Researcher: The target is a DUF434 domain-containing protein from a Bacteroidota bacterium, possibly one domain of a longer chain. Here are the two sequences.
Target: MNKLSGQFISAIHDYQYLMERHYAEKSTLKLVSDRYALSGEERSVLFRGVITKEVVKKRKNKLIARPESGSSFIIDGYNVIRTVGSYLTGNLVFVAMDGFIRDVSEIHKKSVKDDIVFRAVDLILVTLKSLQPINVLFYLDMPVSKSGELADYISRSLSSQELTGNAETVHSPDHHLKKAEMGIVCTSDSVIIDECHLSVFDLARRTLDLHFSPEFICLTDST
Starting binder, a 94-residue minibinder: MSGLSEEELLSLPDRARSSQRLRARIKRLIYVMAYNSDDFPEGSEAKRRFDEILEELKELEESIGKDFDEYSEEEWERVVAVLERAYEILKKYM

Here is the predicted structure of the unmutated complex.
């Protein structure tokens, strides 16, 4: 998918309309996907990117476009790394209706190589350096394979970039991010955005913008 | 190929104002080609073609340190030819 077709725009409007009327998500996605003969990629964009108007407004009120110098960042590590990594592997990354970038869930069908994960981290840290943070904290999900190795890589890389911060493996990054009382949360995970108490910054989007100047497909323009 | 449009790859920007954007497009293409080359068997035609174009892209990325106003038409045509071949290879094997 490299452009919104008129047929896909119609599918977006139908799906959003039915979701506004509280139709079941799974059934609605199937109905609309079948009606418009949507591809797997289009179906994923619909599911991950079409959001009810009230929820869009709430999320946009939390979204911060330009963090101030000296900000403290608390990062949903795998979420941000995966989104950047998906872009690096040629997968679709798009702007959802709430203004956050999201990928289609295709990266998990191939074994993700450590090199791409480390390359995504390197780009993220250059981006963080440009924001002049006072502190950077990555939370990584402990049960994920090699999470300790990744945490060590991030911590060493922070030090070599002269950034104050750390990466921690924890049992529930979601829990820590939702309960955080100070700083800016970096994620595109909708549950964390909705439930956290802080402003949210789309670090993956800033990273891709800085390094690639991409022209994202934007669902915000489908209305 | 998801996330990369044929129009985006072939729609080259204004020479003077686009060297940063061209470099950024080449940089992404290097990541994509390198990542997918490892999926092909050693000695396969696909791996050979991916590795060849990857080397050309890396050389091109290193040379884009100058403004495009300094490129001759011949140099510019070579840049476009490399990008078109990269897209063609991606389209054939992806």
């Amino acid at each position: 998918m490299n452009k919104l077709s008129g047929q896909f725009i119609s599918a977006i409007h139908d799906y959003q309309y039915l979701m506004e009327r509280h139709y079941a998500e799974k059934s609605t996605l199937k109905l609309v996907s079948d009606r418009y003969a949507l591809s797997g990629e289009e179906r994923s964009v619909l599911f991950r990117g079409v959001i009810t108007k009230e929820v869009v407004k709430k999320r946009k009120n939390k979204l911060i476009a330009r963090p101030e110098s000296g900000s403290s960042f608390i990062i949903d590590g795998y979420n941000v790394i995966r989104t950047v990594g998906s872009y690096l592997t040629g997968n679709l990354v798009f702007v959802a209706m709430d203004g956050f970038i999201r990928d289609v869930s295709e990266i998990h069908k191939k074994s993700v190589k450590d090199d791409i994960v480390f390359r995504a981290v390197d780009l993220i840290l250059v981006t963080l350096k440009s924001l002049q943070p006072i502190n950077v904290l990555f939370y990584l999900d402990m049960p994920v394979s090699k999470s300790g190795e990744l945490a060590d890589y991030i911590s060493r890389s922070l030090s070599s970039q002269e950034l104050t911060g750390n990466a921690e493996t924890v049992h529930s990054p979601d829990h820590h991010l939702k309960k955080a009382e100070m700083g800016i949360v970096c994620t595109s995970d909708s549950v964390i955005i909705d439930e956290c108490h802080l402003s949210v910054f789309d670090l993956a989007r800033r990273t891709l913008d800085l390094h690639f100047s991409p022209e994202f497909i934007c669902l915000t323009d489908s209305t | 190929m998801s996330g990369l449009s044929e129009e985006e790859l072939l729609s080259l920007p204004d020479r003077a104002r686009s060297s940063q954007r061209l470099r950024a497009r080449i940089k992404r293409l290097i990541y994509v080609m390198a990542y997918n080359s490892d999926d092909f068997p050693e000695g396969s035609e696909a791996k050979r073609r991916f590795d060849e174009i990857l080397e050309e892209l890396k050389e091109l990325e290193e040379s884009i340190g100058k403004d495009f106003d300094e490129y001759s038409e011949e140099e510019w045509e070579r840049v476009v030819a490399v990008l078109e071949r990269a897209y063609e290879i991606l389209k054939k094997y992806m």
What does the site look like?

Modeller: It is a greasy patch ringed by charge. On the target, F212, Y87, L88, L92 and I116 supply the hydrophobic surface, E41, E42 and E215 supply acid, and K110, K113 and R119 supply base. The binder meets it mostly with helix 2. Its R28 contacts Y87 and F212 and hydrogen-bonds to the backbone of Y87 and N91, its Y31 covers L88, R119 and F212, and its D38 and D39 pair with the lysines. Bear in mind that every structure and every binding label here is computed; no measured affinity supports any of them.

Researcher: The starting design is the baseline, then. Does the mutant S2R/A24S/V32I compromise binding? S2 is in the N-terminal loop; the other two are on helix 2.

Modeller: Yes, it is predicted to bind worse, so the baseline stays. Before the swaps, A24 rests on the target's F212, V32 touches T89 and G90 and pairs backbone to backbone with L88, and S2 grazes the loop near L92. The mutant has no reliably modelled interface, so contacts can't say which swap is responsible.

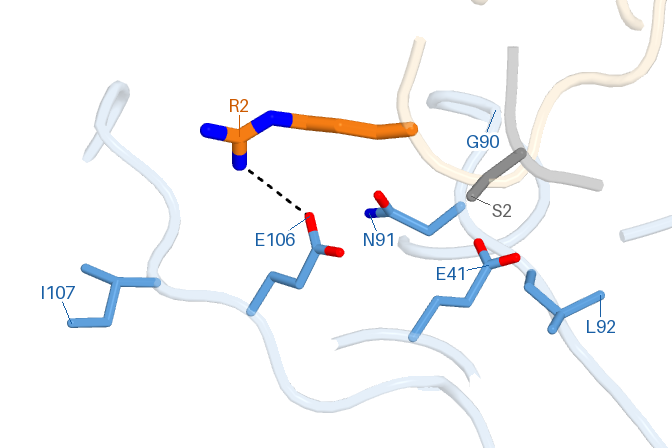
S2R near target residues E41, G90, N91 and L92, with the old side chain in gray, the new one in orange and the target in blue. Each close-up shows one of several predicted models, with close polar atoms joined by dashes; the text counts only contacts that most of the models share.

Researcher: Should A24G/D38E go into the affinity-maturation round? Both are on helix 2.

Modeller: Yes; it is predicted to boost binding by a large margin, and it becomes the baseline. G24 has less contact with F212 than A24 had, while E38 keeps the salt bridge to K113 despite sitting near the like-charged D115. The binder also shifts, and its L4 now reaches E41, E42 and L92. That added contact may be what helps, but the two swaps can't be separated.

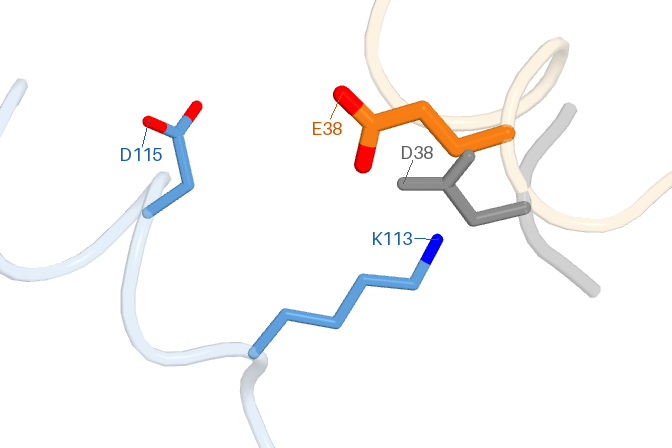
D38E beside target residues K113 and D115.

Researcher: How does S11R/R25M alter recognition? S11 is in a loop, R25 on helix 2.

Modeller: Recognition is predicted to be about the same, so the baseline stays. Residue 11 has no steady target contact before or after, and residue 25 only brushes F212 either way. The pose moves: L4 loses E41, E42 and L92, while N36 gains a hydrogen bond to the backbone of T89. Those changes may offset each other.

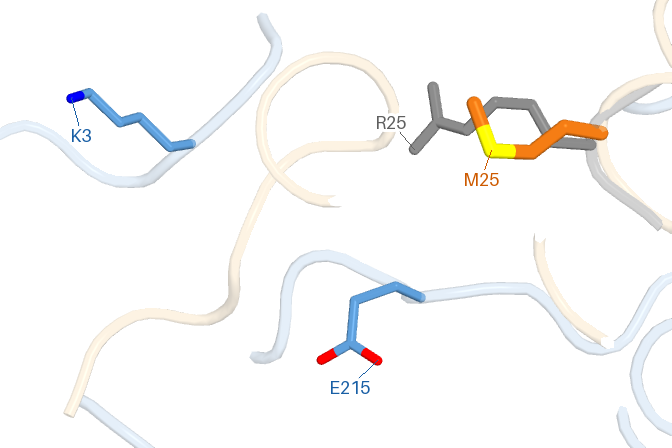
R25M with target residues K3 and E215.

Researcher: Does S5A/K27E/R28L compromise binding? S5 is on helix 1, the others on helix 2.

Modeller: Yes, severely, by prediction; the baseline is kept. In the baseline S5 hydrogen-bonds to E41, K27 lies against F212, and R28 holds the backbone of Y87 and N91. The mutant yields no trustworthy interface to compare. Leucine can't make R28's side-chain hydrogen bonds, which is a plausible contributor, though three swaps came together.

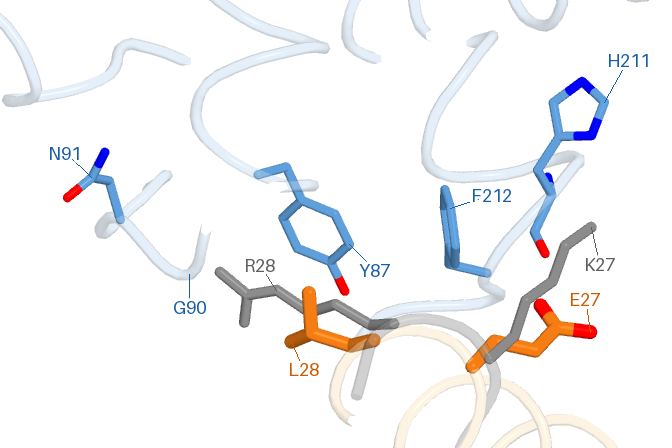
R28L and K27E, laid onto the earlier pose, near target residues Y87, N91, H211 and F212.

Researcher: Should R21L/K27Y/R28I go into the maturation round? All three are on helix 2.

Modeller: No; it is predicted to undermine binding badly, and the baseline stands. R21 had hydrogen-bonded to the backbone of S213 and P214 and lain against E215, with K27 and R28 beside F212. Again the modelled interface is too uncertain to read. Two arginines become uncharged side chains that can't hydrogen-bond, and that probably hurts.

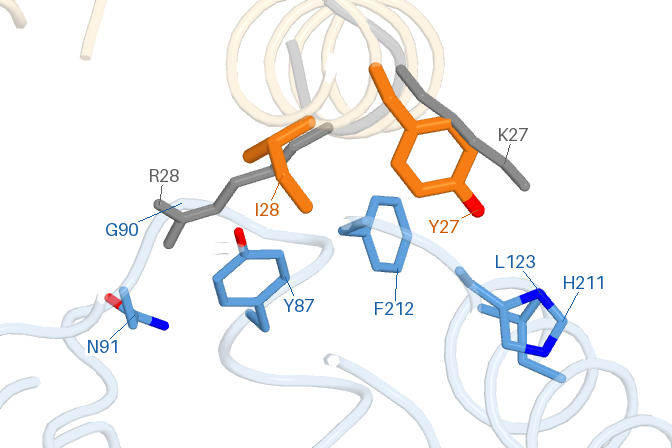
R28I and K27Y, laid onto the earlier pose, near target residues Y87, N91, L123 and F212.

Researcher: How does S2M/R17K/V32L alter recognition? That is two loop positions and one on helix 2.

Modeller: It is predicted to leave recognition about unchanged, and the baseline isn't replaced. K17 keeps the salt bridge to E215, and L32 keeps V32's contacts with L88, T89 and G90. M2 loses only a slight touch on E41. The swaps at 17 and 32 preserve charge and greasiness, which likely explains the tolerance.

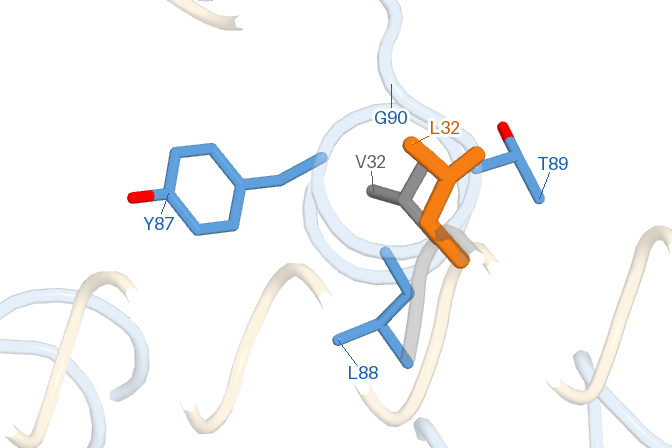
V32L against target residues Y87, L88, T89 and G90.

Researcher: Does E8F/R28K/Y31Q compromise binding? E8 is on helix 1, the other two on helix 2.

Modeller: Yes, by a wide margin in the predictions, so the baseline remains. E8 had touched L92, R28 had bridged Y87, N91 and F212, and Y31 had covered L88, R119 and F212. No dependable interface is modelled for the mutant. Glutamine lacks tyrosine's aromatic ring, a likely cost against F212, but the blame can't be divided.

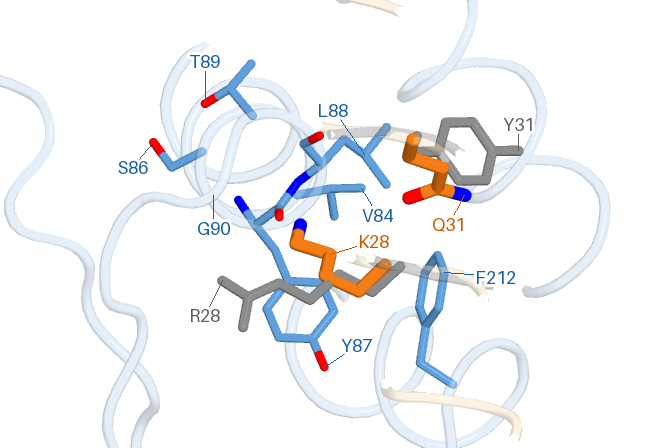
R28K and Y31Q, laid onto the earlier pose, near target residues Y87, L88, T89 and F212.

Researcher: Should R17S/G24A/V32I go into the maturation round? It restores the original alanine at 24.

Modeller: No; predicted binding falls far below the baseline, which stays. A24 regains its contact with F212, and I32 keeps all of V32's. But S17 loses the salt bridge to E215, Q20 loses S213, and Y35 loses its backbone hydrogen bond to K113. Those losses point the right way, yet they don't clearly account for so large a drop.

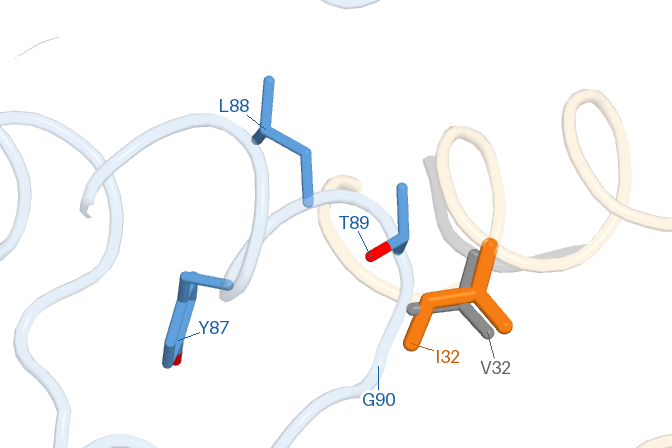
V32I against target residues Y87, L88, T89 and G90.

Researcher: How does G24S/V32A/D39S alter recognition? All are on helix 2.

Modeller: It is predicted to worsen greatly, and the baseline holds. D39 had paired with K110 and K113, and V32 had filled the space by T89 and G90. The mutant's interface can't be modelled with confidence. Serine has no charge to offer the two lysines, which may be part of the loss.

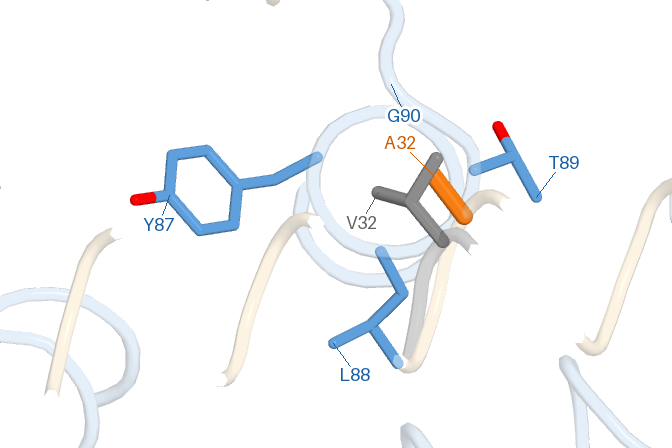
V32A against target residues Y87, L88, T89 and G90.

Researcher: Does E8M/K27L/Y35F compromise binding? That is one swap on helix 1 and two on helix 2.

Modeller: No, it is predicted to match the baseline, which stays in place. M8 trades L92 for F216 and I217, L27 still covers F212, and F35 keeps I116 while adding L88 and R119. L4 loses E42 and R17 loses some contact with E215. The new side chains are all hydrophobic and find hydrophobic neighbours, which probably balances the losses.

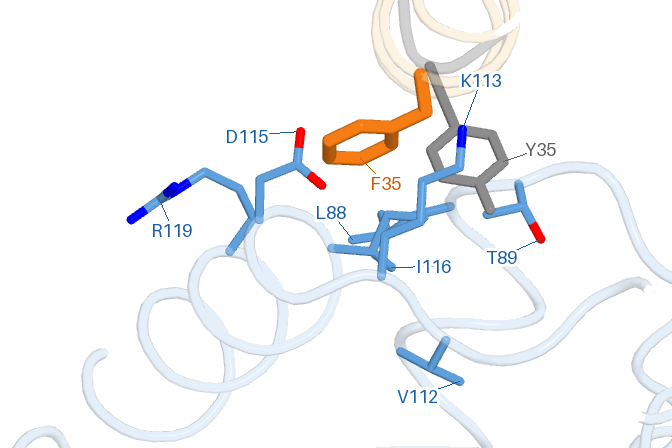
Y35F among target residues L88, T89, K113, I116 and R119.

Researcher: Should Y31L/V32E go into the maturation round? They are neighbours on helix 2.

Modeller: No; it is predicted to undermine binding heavily, and the baseline is unchanged. L31 still meets F212 but loses L88 and R119. E32 keeps V32's contacts, including the backbone pairing with L88. The pose also shifts, and L4 comes away from E41, E42 and L92. Leucine's smaller, non-aromatic side chain covers less of the target, a likely part of the cost.

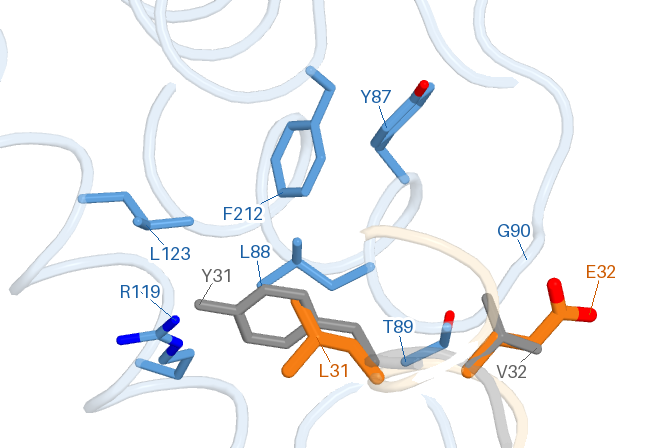
V32E and Y31L near target residues L88, T89, G90, R119 and F212.

Researcher: How does K27R/Y31R/D39E alter recognition? All three are on helix 2, and two of them keep their charge.

Modeller: Recognition is predicted to be much worse, so the baseline carries on. Y31 had sat against L88, R119 and F212, and D39 had paired with K110 and K113. There is no reliable modelled interface afterwards. An arginine at 31 would bring positive charge towards the target's own R119, which is probably unfavourable.

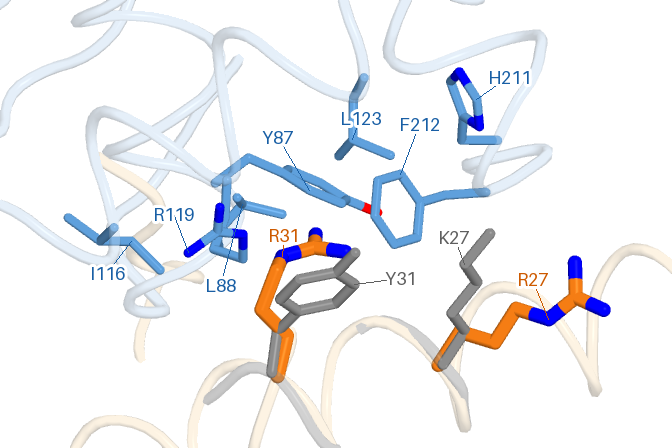
Y31R and K27R, laid onto the earlier pose, near target residues L88, R119, L123 and F212.

Researcher: Does Q20R/R21K compromise binding? These are adjacent on helix 2.

Modeller: No, the prediction is a rough tie, and the baseline stays. R20 still touches S213 but loses Q20's hydrogen bond to it. K21 gives up the hydrogen bonds to the backbone of S213 and P214 and gains a salt bridge with E215. Keeping a positive charge opposite that glutamate likely compensates.

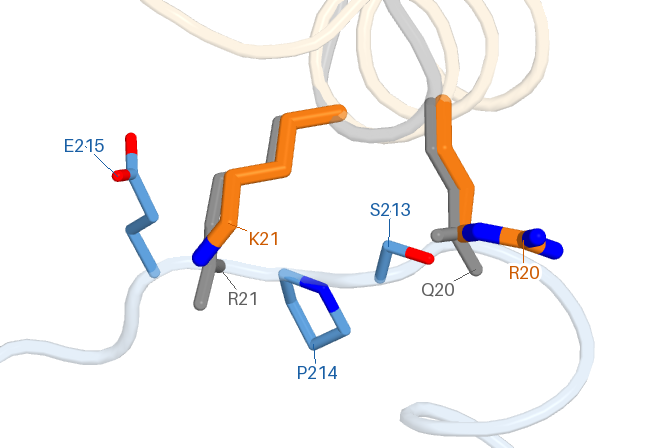
R21K and Q20R near target residues S213, P214 and E215.

Researcher: Should R28W/E38Y go into the maturation round? Both are on helix 2.

Modeller: No; predicted binding is worse, though not drastically, and the baseline is retained. W28 still covers Y87 and F212 and hydrogen-bonds to the backbone of Y87, but it loses N91. Y38 touches K113 without a salt bridge, since tyrosine lacks glutamate's charge. L4's contacts go too, so the cause is shared or unclear.

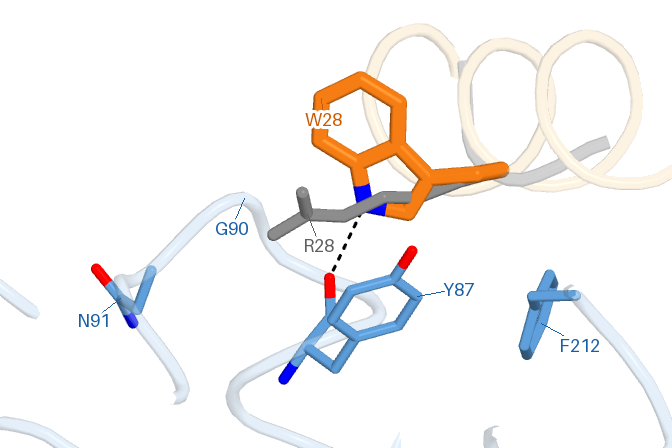
R28W near target residues Y87, G90, N91 and F212.

Researcher: How does G24Y/R28Y alter recognition? It puts two aromatics on helix 2.

Modeller: It is predicted to worsen sharply, and the baseline stays. Y24 gains H211, F212 and S213, and Y28 keeps Y87 and F212. However, the hydrogen bonds to the backbone of Y87 and N91 are gone, and the shifted pose drops L4's contacts. Extra aromatic contact apparently doesn't make up for what is lost.

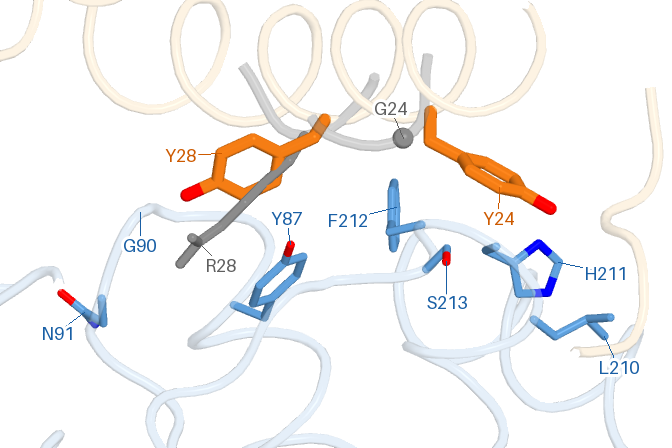
R28Y and G24Y near target residues Y87, N91, H211, F212 and S213.

Researcher: Does E8D/R28N compromise binding? One is on helix 1, the other on helix 2.

Modeller: Yes, greatly, according to the predictions; the baseline is kept. The binder adopts a different pose. D8 has no lasting target contact where E8 had touched L92, and N28 meets only F212, losing Y87 and N91. Both new side chains are shorter, which may be why they reach less.

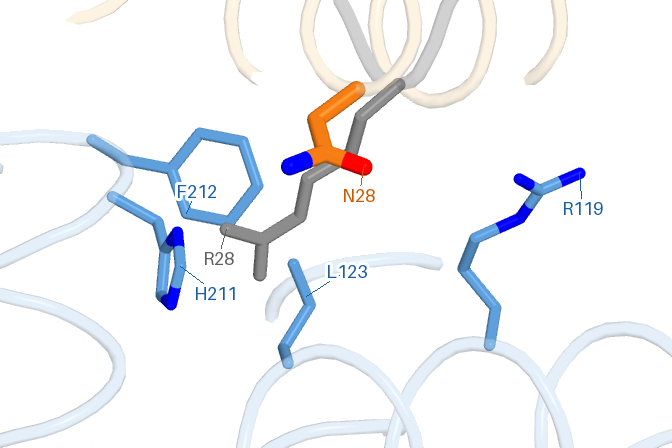
R28N, with the old binder laid onto the new pose, near target residues R119, L123, H211 and F212.

Researcher: Should R17W/Q20R/K27L go into the maturation round? R17 is in the loop before helix 2; the others are on the helix.

Modeller: Yes; it is predicted to improve binding, and it becomes the baseline. L27 still covers F212 and R20 keeps a hydrogen bond to S213. W17, though, has no steady contact and loses the salt bridge to E215, and Y35 loses its backbone hydrogen bond to K113. The contacts don't explain the gain. Q20R and K27L each appeared earlier in mutants that tied, but R17W was never tried alone.

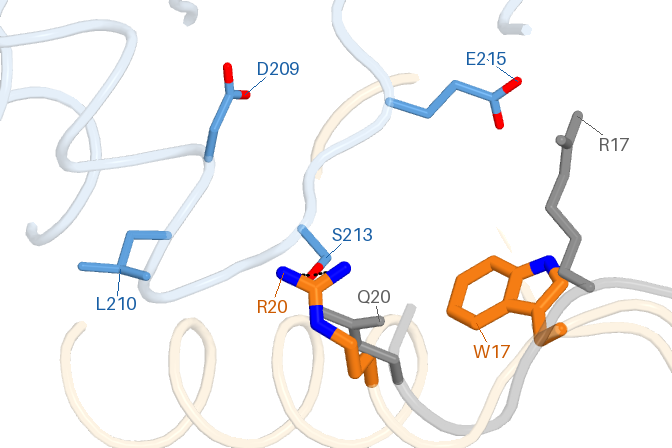
Q20R and R17W near target residues D209, L210, S213 and E215.

Researcher: So where does the sequence end up?

Modeller: That last mutant is the overall best, predicted to bind far better than the starting design. It carries R17W, Q20R, A24G, K27L and D38E.
Final binder: MSGLSEEELLSLPDRAWSSRRLRGRILRLIYVMAYNSEDFPEGSEAKRRFDEILEELKELEESIGKDFDEYSEEEWERVVAVLERAYEILKKYM

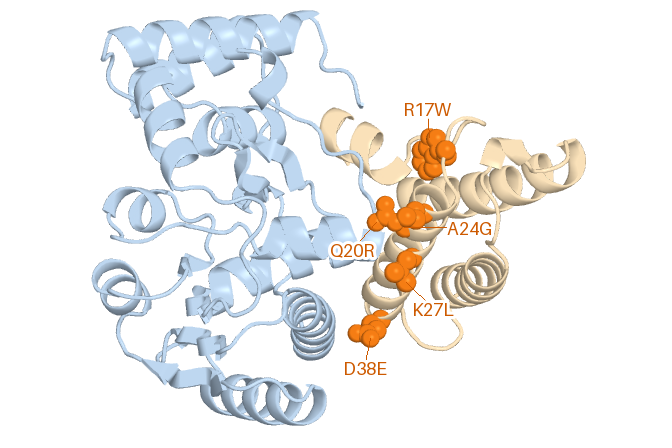
The whole final complex, target in pale blue and binder in pale orange, with the side chains that differ from the start as orange spheres.

Researcher: What does this target want from a binder?

Modeller: The predictions favor keeping arginine at 28, which reaches the backbone of Y87 and N91 while covering F212. Leucine, isoleucine, lysine, asparagine, tyrosine and tryptophan all appear in losing mutants, always alongside other swaps. They also favor tyrosine at 31, against L88, R119 and F212; leucine, glutamine and arginine all coincide with large losses.

At 32, valine or leucine suits the spot by T89 and G90; alanine, glutamate and isoleucine appear only in losers. At 27, leucine works against F212, while glutamate, tyrosine and arginine go with losses. At 35, tyrosine and phenylalanine both serve. Glycine at 24 belongs to the best designs, though no mutant isolates it.

Around the rim, charge should oppose charge: acid at 38 and 39 towards K110 and K113, and a positive side chain at 21 towards E215. Aspartate is the safer choice at 39, since the mutant with glutamate there fails. Position 17 is less clear, because lysine ties and tryptophan sits in the winner without steady contact. On helix 1, L4 and S5 reach E41 and its surroundings and seem worth keeping.

What to avoid is trading away R28 or Y31, or assuming that more contact means better binding. Most swaps came in groups, so single-swap tests would be the way to settle who deserves the credit.